# Mutating a nanobody against a RelE family toxin

The target is a type II toxin-antitoxin system RelE family toxin from Desulfonatronovibrionaceae.

Target sequence: MSLASWKIRFDRHAKKELLSLDRQGQADIWSYLLNRIAPAEDPRIYGDPLRKDLAGFWKYRVGSYRIIVEIRDQELVVLVVRVGNRKNVYGGH

Starting nanobody, numbered sequentially along the chain: DVQLQESGGGLVQAGGSLRLSCAASGSIKDFLSMGWWRQAPGKEREFVARIYLGGFTQLADSVKGRFTISIDSAENTLALQMNRLKPEDTAVYYCFAEDNSDYWGQGTQVTVSS

The two are predicted to dock like this:
């Protein structure tokens, strides 16, 4: 039994987004979440907070992919709500 | 309400092989992860192998190179192929599944004799 460790959860939409990526992208995202985020004392240190209508959410960068999460301190859960290529997560500009 | 049922345990000589299966009542390809934990007498339950949504896998260091975890979508089962078994692998093996909740099977005994 290890000290504090964050549980990684995906909402239904994020699960579908993950499965739409190629195999390498899926592996990179899982490796990042499980090896960097889950064992962190504070998962916020690896991410950027989002603003406006996404206030309260955090973003991680994994190569060309972006992961948007909600961090639930009471449950020690990092809930993935979006995952995808940076253009797909924010829309094109 | 996911129900998990393990099978394939038994007695085997050191160096032998066994294949465990875990049947699930729900669609197993939709789970966030599935895996195997084991518990030997007098010890805490310990991680063995896990497979995540999309096929990413993790194995405990003690079983790397000897055990393989897989999903059979057609039969809706999780499998653990155990090769080159050692007496130290003797334990009750539990199937685990994760989605919004954690689900555990009842366990199957694996006994490796020298």
């Amino acid at each position: 039994m290890s000290l504090a460790s964050w549980k990684i959860r995906f909402d239904r939409h994020a699960k579908k987004e993950l499965l739409s990526l190629d195999r390498q992208g899926q592996a990179d995202i899982w490796s990042y979440l499980l090896n960097r985020i889950a064992p962190a004392e504070d998962p916020r240190i690896y991410g950027d907070p989002l603003r406006k209508d996404l206030a309260g959410f955090w973003k991680y960068r994994v190569g060309s992919y972006r992961i948007i999460v909600e961090i639930r301190d009471q449950e020690l859960v990092v809930l993935v709500v979006r995952v995808g290529n940076r253009k797909n997560v924010y829309g094109g500009h | 309400d996911v129900q998990l049922q393990e099978s394939g345990g038994g007695l085997v000589q050191a160096g032998g092989s066994l294949r465990l299966s875990c049947a699930a009542s729900g669609s197993i390809k939709d789970f966030l992860s599935m895996g195997w934990w084991r518990q030997a007498p007098g010890k805490e339950r310990e991680f063995v192998a896990r497979i995540y949504l999309g096929g990413f896998t993790q194995l405990a260091d003690s079983v790397k190179g000897r055990f393989t975890i897989s999903i059979d979508s057609a039969e809706n089962t999780l499998a653990l192929q155990m090769n080159r078994l050692k007496p130290e692998d003797t334990a009750v093996y539990y199937c685990f599944a994760e989605d919004n909740s954690d689900y555990w099977g009842q366990g199957t005994q694996v006994t490796v004799s020298s």

All structures and outcomes here come from computation, so better and worse refer to predictions, not to measured affinity.

1. D99I, in the nanobody's CDR3, comes out behind the starting design, our first reference, in the prediction. D99 forms a salt bridge with target K15, whereas isoleucine finds no lasting partner. Binder L32 picks up a contact with target R9, but that apparently does not make up for removing an acid near a basic surface.

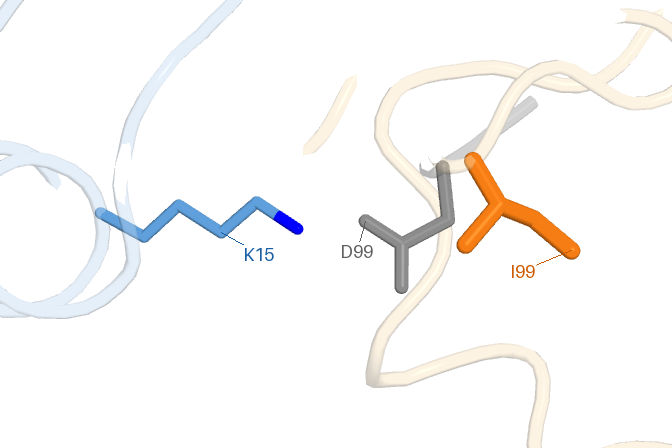
D99I beside target K15, with the old side chain in gray, the new one in orange and target residues in blue. The close-ups each come from a single predicted structure, whose polar contacts are dashed; the discussion ignores those that don't recur across predictions.

2. Y52F, in CDR2, is neutral in the prediction, so the reference keeps its tyrosine. Both rings rest against W30 and L34 on a target helix. This suggests that the ring does the work and the hydroxyl adds little.

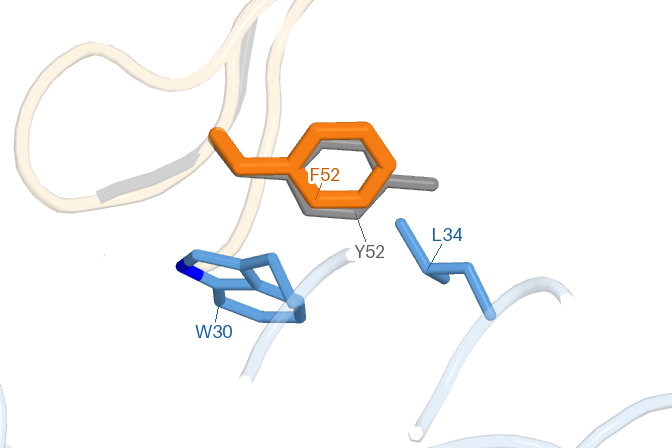
Y52F with target W30 and L34.

3. E98Y, in CDR3, gives a large predicted loss. E98 lies against R9 on a target strand and forms a salt bridge with it. Tyrosine only grazes target K7, I8 and R9, although binder L32 gains contact with target K15. A neutral ring seems a poor replacement for the charge pair.

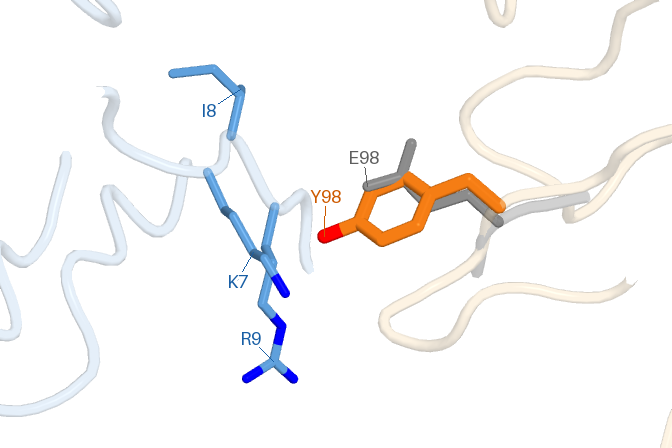
E98Y with target K7, I8 and R9.

4. L53V, in CDR2, is predicted to diminish binding. Like leucine, valine contacts target K15 and L19 and keeps the backbone hydrogen bond to target W30, but binder D99 loses its salt bridge to K15. The shorter side chain may also fill this spot less well.

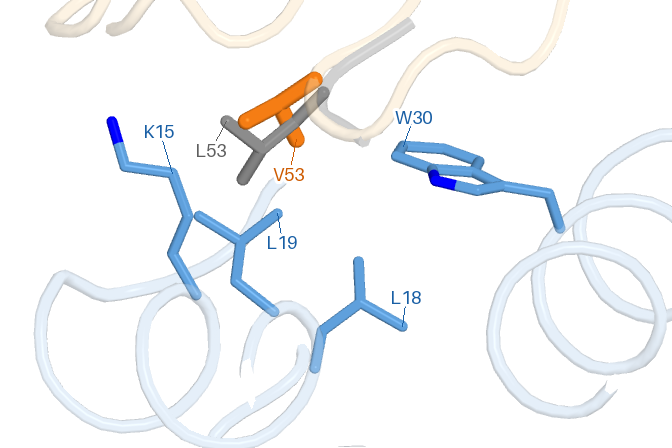
L53V among target K15, L18, L19 and W30.

5. L53Y is disfavored by the calculation. Tyrosine retains the contacts with target K15 and L19 and the backbone hydrogen bond to W30, while binder L32 adds a contact with target R9. The contacts alone do not explain the loss. One possibility is that the hydroxyl sits poorly in largely nonpolar surroundings.

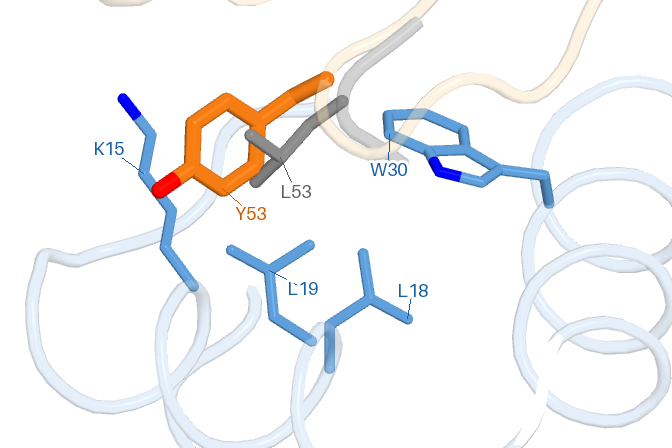
L53Y among target K15, L18, L19 and W30.

6. For L32Y, in CDR1, the predicted effect is negative. Leucine nestles against target F10 and W30. Tyrosine instead meets R9, F10 and K15 and hydrogen-bonds to the F10 backbone. Its contact with W30 is gone, as is the bridge from binder D99 to K15, and these losses seem to outweigh the new hydrogen bond.

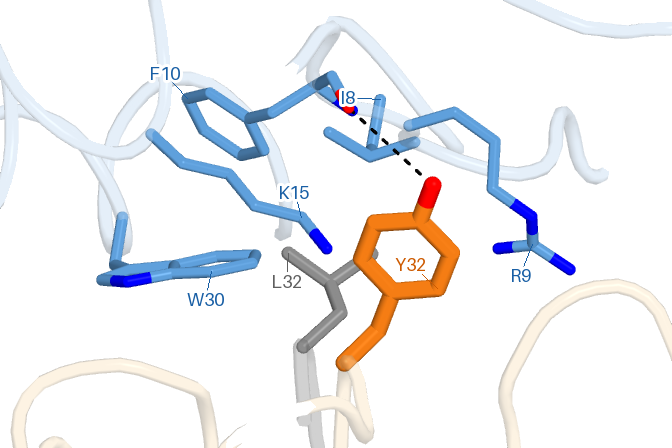
L32Y with target I8, R9, F10, K15 and W30.

7. D99W is strongly disfavored by the calculation. The aspartate that paired with target K15 becomes a bulky neutral ring, and the nanobody can no longer be placed reliably. Together with D99I, this suggests that the position suits a small polar or acidic residue better than a hydrophobic one.

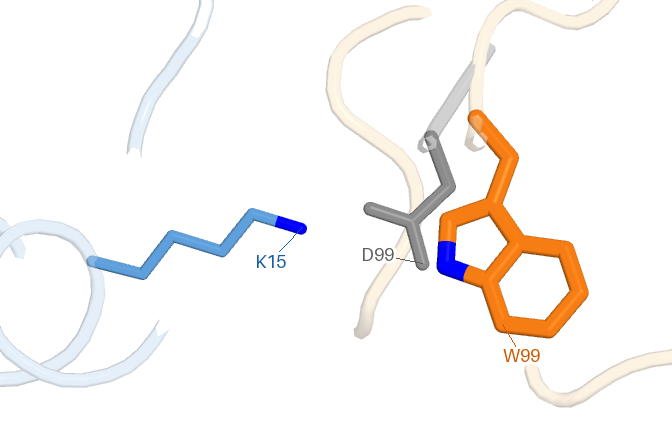
D99W beside target K15.

8. G54V, in CDR2, falls far behind in the prediction. G54 makes a backbone hydrogen bond to target R23, while the valine variant has no trustworthy binding mode. Glycine allows close approach and unusual backbone angles, and a branched side chain could interfere with either.

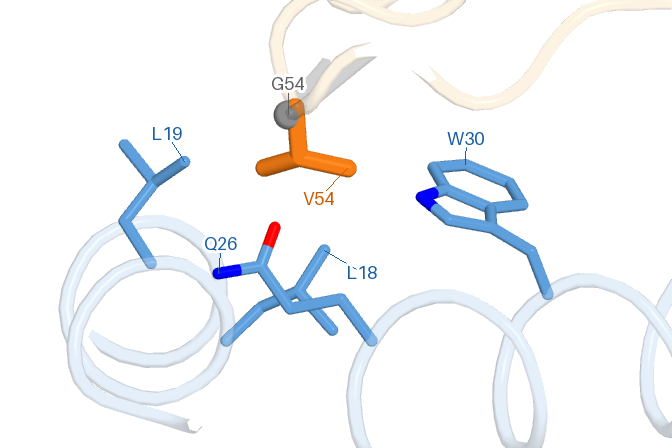
G54V laid onto the earlier design's pose, with target L18, L19, Q26 and W30.

9. F56Y, in CDR2, is predicted to boost binding and becomes the reference. The ring keeps its contacts with target A27, W30 and L34 and now also reaches S31 on the same helix. The hydroxyl plausibly extends the fit toward a polar neighbor, although no new hydrogen bond appears.

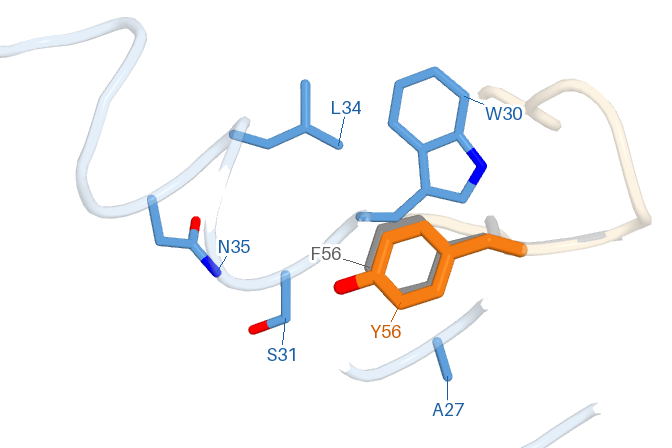
F56Y with target A27, W30, S31, L34 and N35.

10. Y56D brings a large predicted loss against the new reference. Tyrosine covers target A27, W30, S31 and L34, but with aspartate the model cannot settle on a complex. A short, charged side chain is probably ill suited to this mostly hydrophobic face.

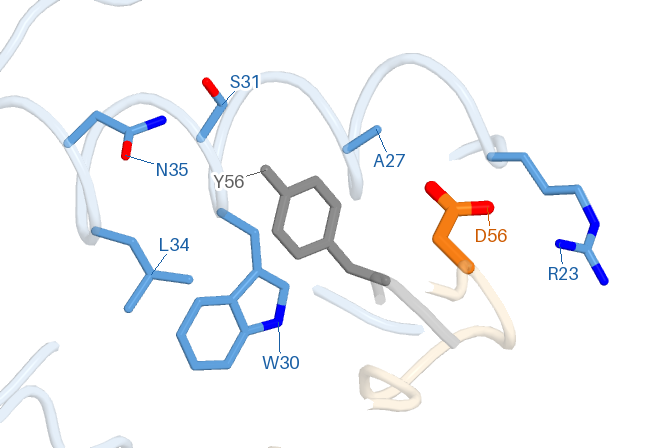
Y56D with target R23, A27, W30, S31, L34 and N35.

11. G55A, in CDR2, comes out behind in the prediction. Neither residue touches the target consistently, so the contacts offer no explanation. The loop may depend on glycine's backbone freedom.

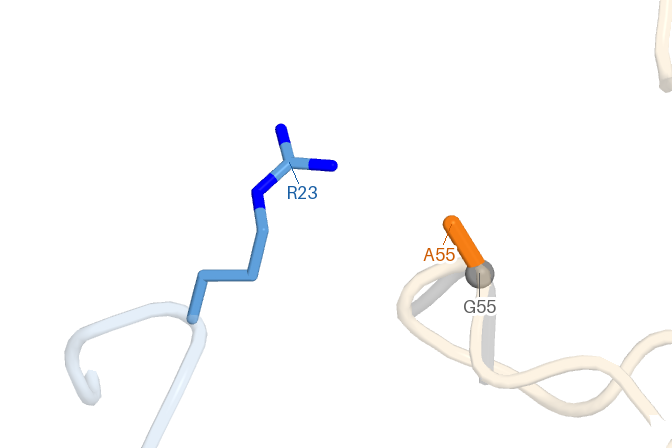
G55A near target R23.

12. The predicted effect of L32F is strongly negative. In the current reference, leucine contacts target R9, F10 and W30. Phenylalanine keeps only R9, and the salt bridge between binder D99 and target K15 disappears. Both aromatics tried here lose W30, which suggests that the space fits leucine better than a rigid ring.

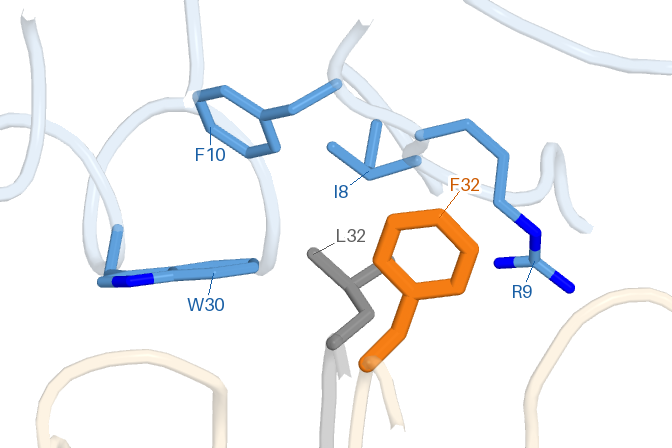
L32F with target I8, R9, F10 and W30.

13. E98F is predicted to diminish binding sharply. It removes the glutamate that pairs with target R9, and no dependable arrangement of the two proteins emerges. As with E98Y, the likely problem is trading a complementary charge for a bulky ring.

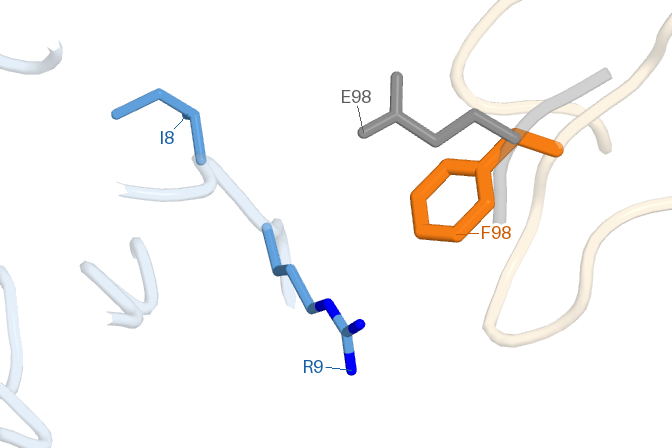
E98F with target I8 and R9.

14. G55W ends up far behind the reference in the prediction. Where glycine has no steady partner, tryptophan contacts target R23, Q26 and A27 and hydrogen-bonds to Q26. Binder L32 also gains contact with target K15, and binder L53 with target W30.

However, L53 loses its backbone hydrogen bond to W30, binder Y56 leaves target S31, and the bridge from binder D99 to K15 breaks. The new contacts appear to come at the price of shifting the established interface.

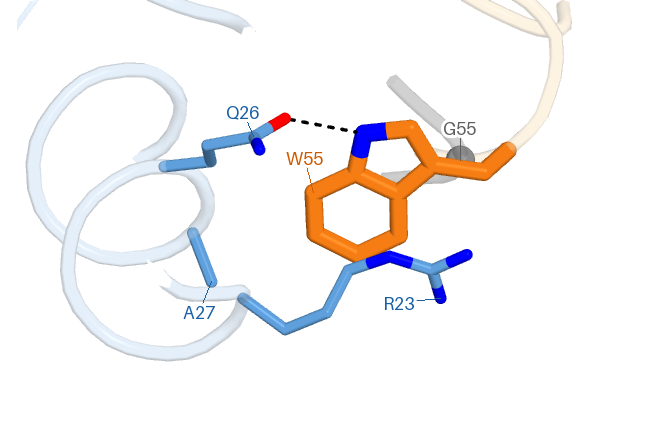
G55W with target R23, Q26 and A27.

15. L53K produces a large predicted loss. Leucine sits against target K15 and L19, whereas the lysine variant yields no credible docked structure. A positive charge among hydrophobic residues, and next to another lysine, is probably costly.

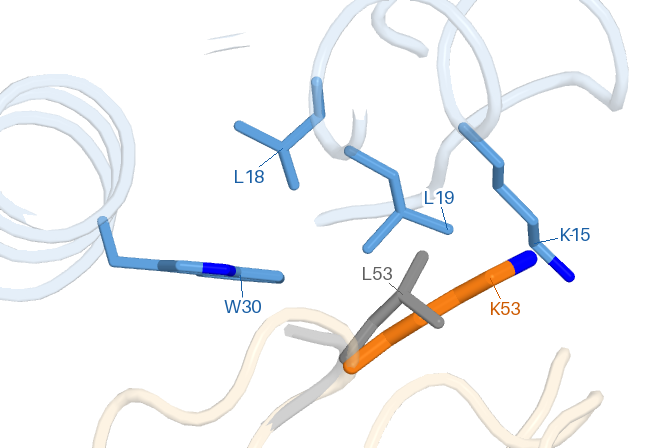
L53K laid onto the earlier design's pose, with target K15, L18, L19 and W30.

16. L53F comes out ahead in the prediction and becomes the reference, joining F56Y. Phenylalanine keeps target K15, L19 and the backbone hydrogen bond to W30, and adds nonpolar contact with F10, L18 and W30. Binder K29 gains a backbone hydrogen bond to K15, while the salt bridges from binder D99 and D102 to target K15 and K7 are lost.

Filling this hydrophobic pocket seems worth more than those bridges. The contrast with L53Y points to the hydroxyl as a liability, though that variant was made without F56Y.

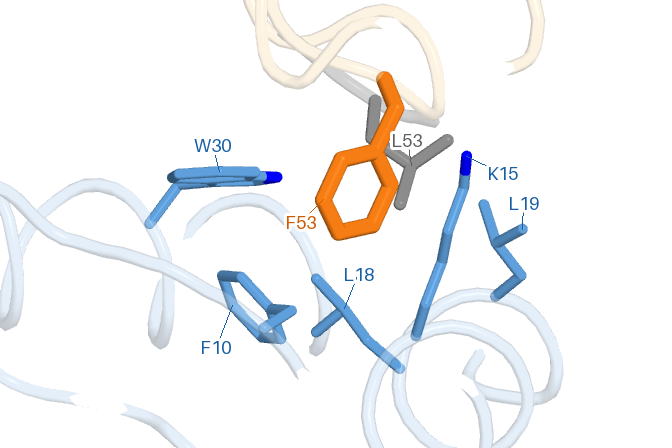
L53F among target F10, K15, L18, L19 and W30.

17. Y52K is heavily disfavored by the calculation. Tyrosine rests on target W30 and L34, and with lysine the placement of the nanobody becomes uncertain. Since phenylalanine is tolerated, this position likely needs a nonpolar ring and copes badly with a positive charge.

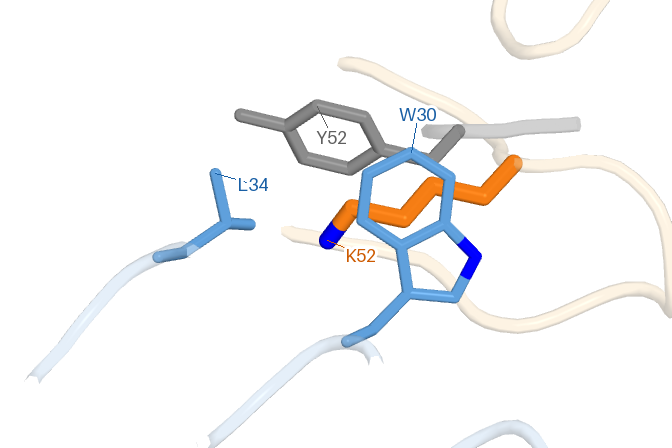
Y52K with target W30 and L34.

The best design overall carries L53F/F56Y. It comes out far ahead of the start in the prediction, and its interface is modelled with confidence.

Final sequence: DVQLQESGGGLVQAGGSLRLSCAASGSIKDFLSMGWWRQAPGKEREFVARIYFGGYTQLADSVKGRFTISIDSAENTLALQMNRLKPEDTAVYYCFAEDNSDYWGQGTQVTVSS

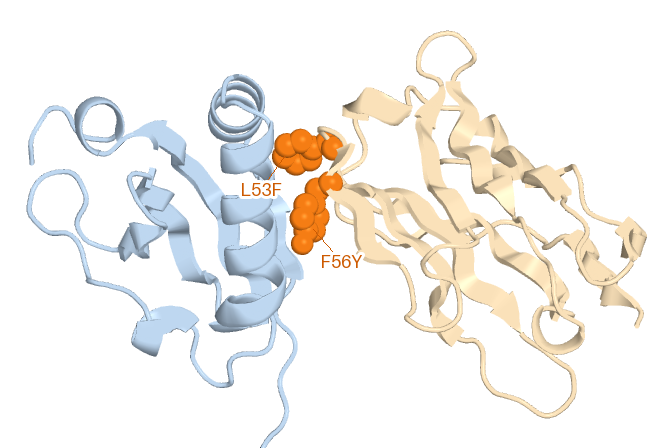
The whole final complex, with the target in pale blue, the binder in pale orange and the side chains that differ from the start as orange spheres.

For this target, the predictions favor a hydrophobic cluster around its W30. On the binder, that means phenylalanine at 53 for the pocket lined by target F10, K15, L18, L19 and W30, tyrosine at 56 along the helix from A27 to L34, and either ring at 52. Leucine is preferred at 32, against target F10 and W30.

Beside that cluster, the calculation favors binder E98 paired with target R9. Aspartate also beats the hydrophobic residues tried at 99, although in the final model it makes a backbone hydrogen bond to R9 in place of its salt bridge to K15. Glycine is preferred at binder positions 54 and 55.

The changes to avoid, going by the predictions, are lysine at 52 or 53, valine or tyrosine at 53, aspartate at 56, aromatics at 32 or 98, and large side chains that add contacts while displacing existing ones.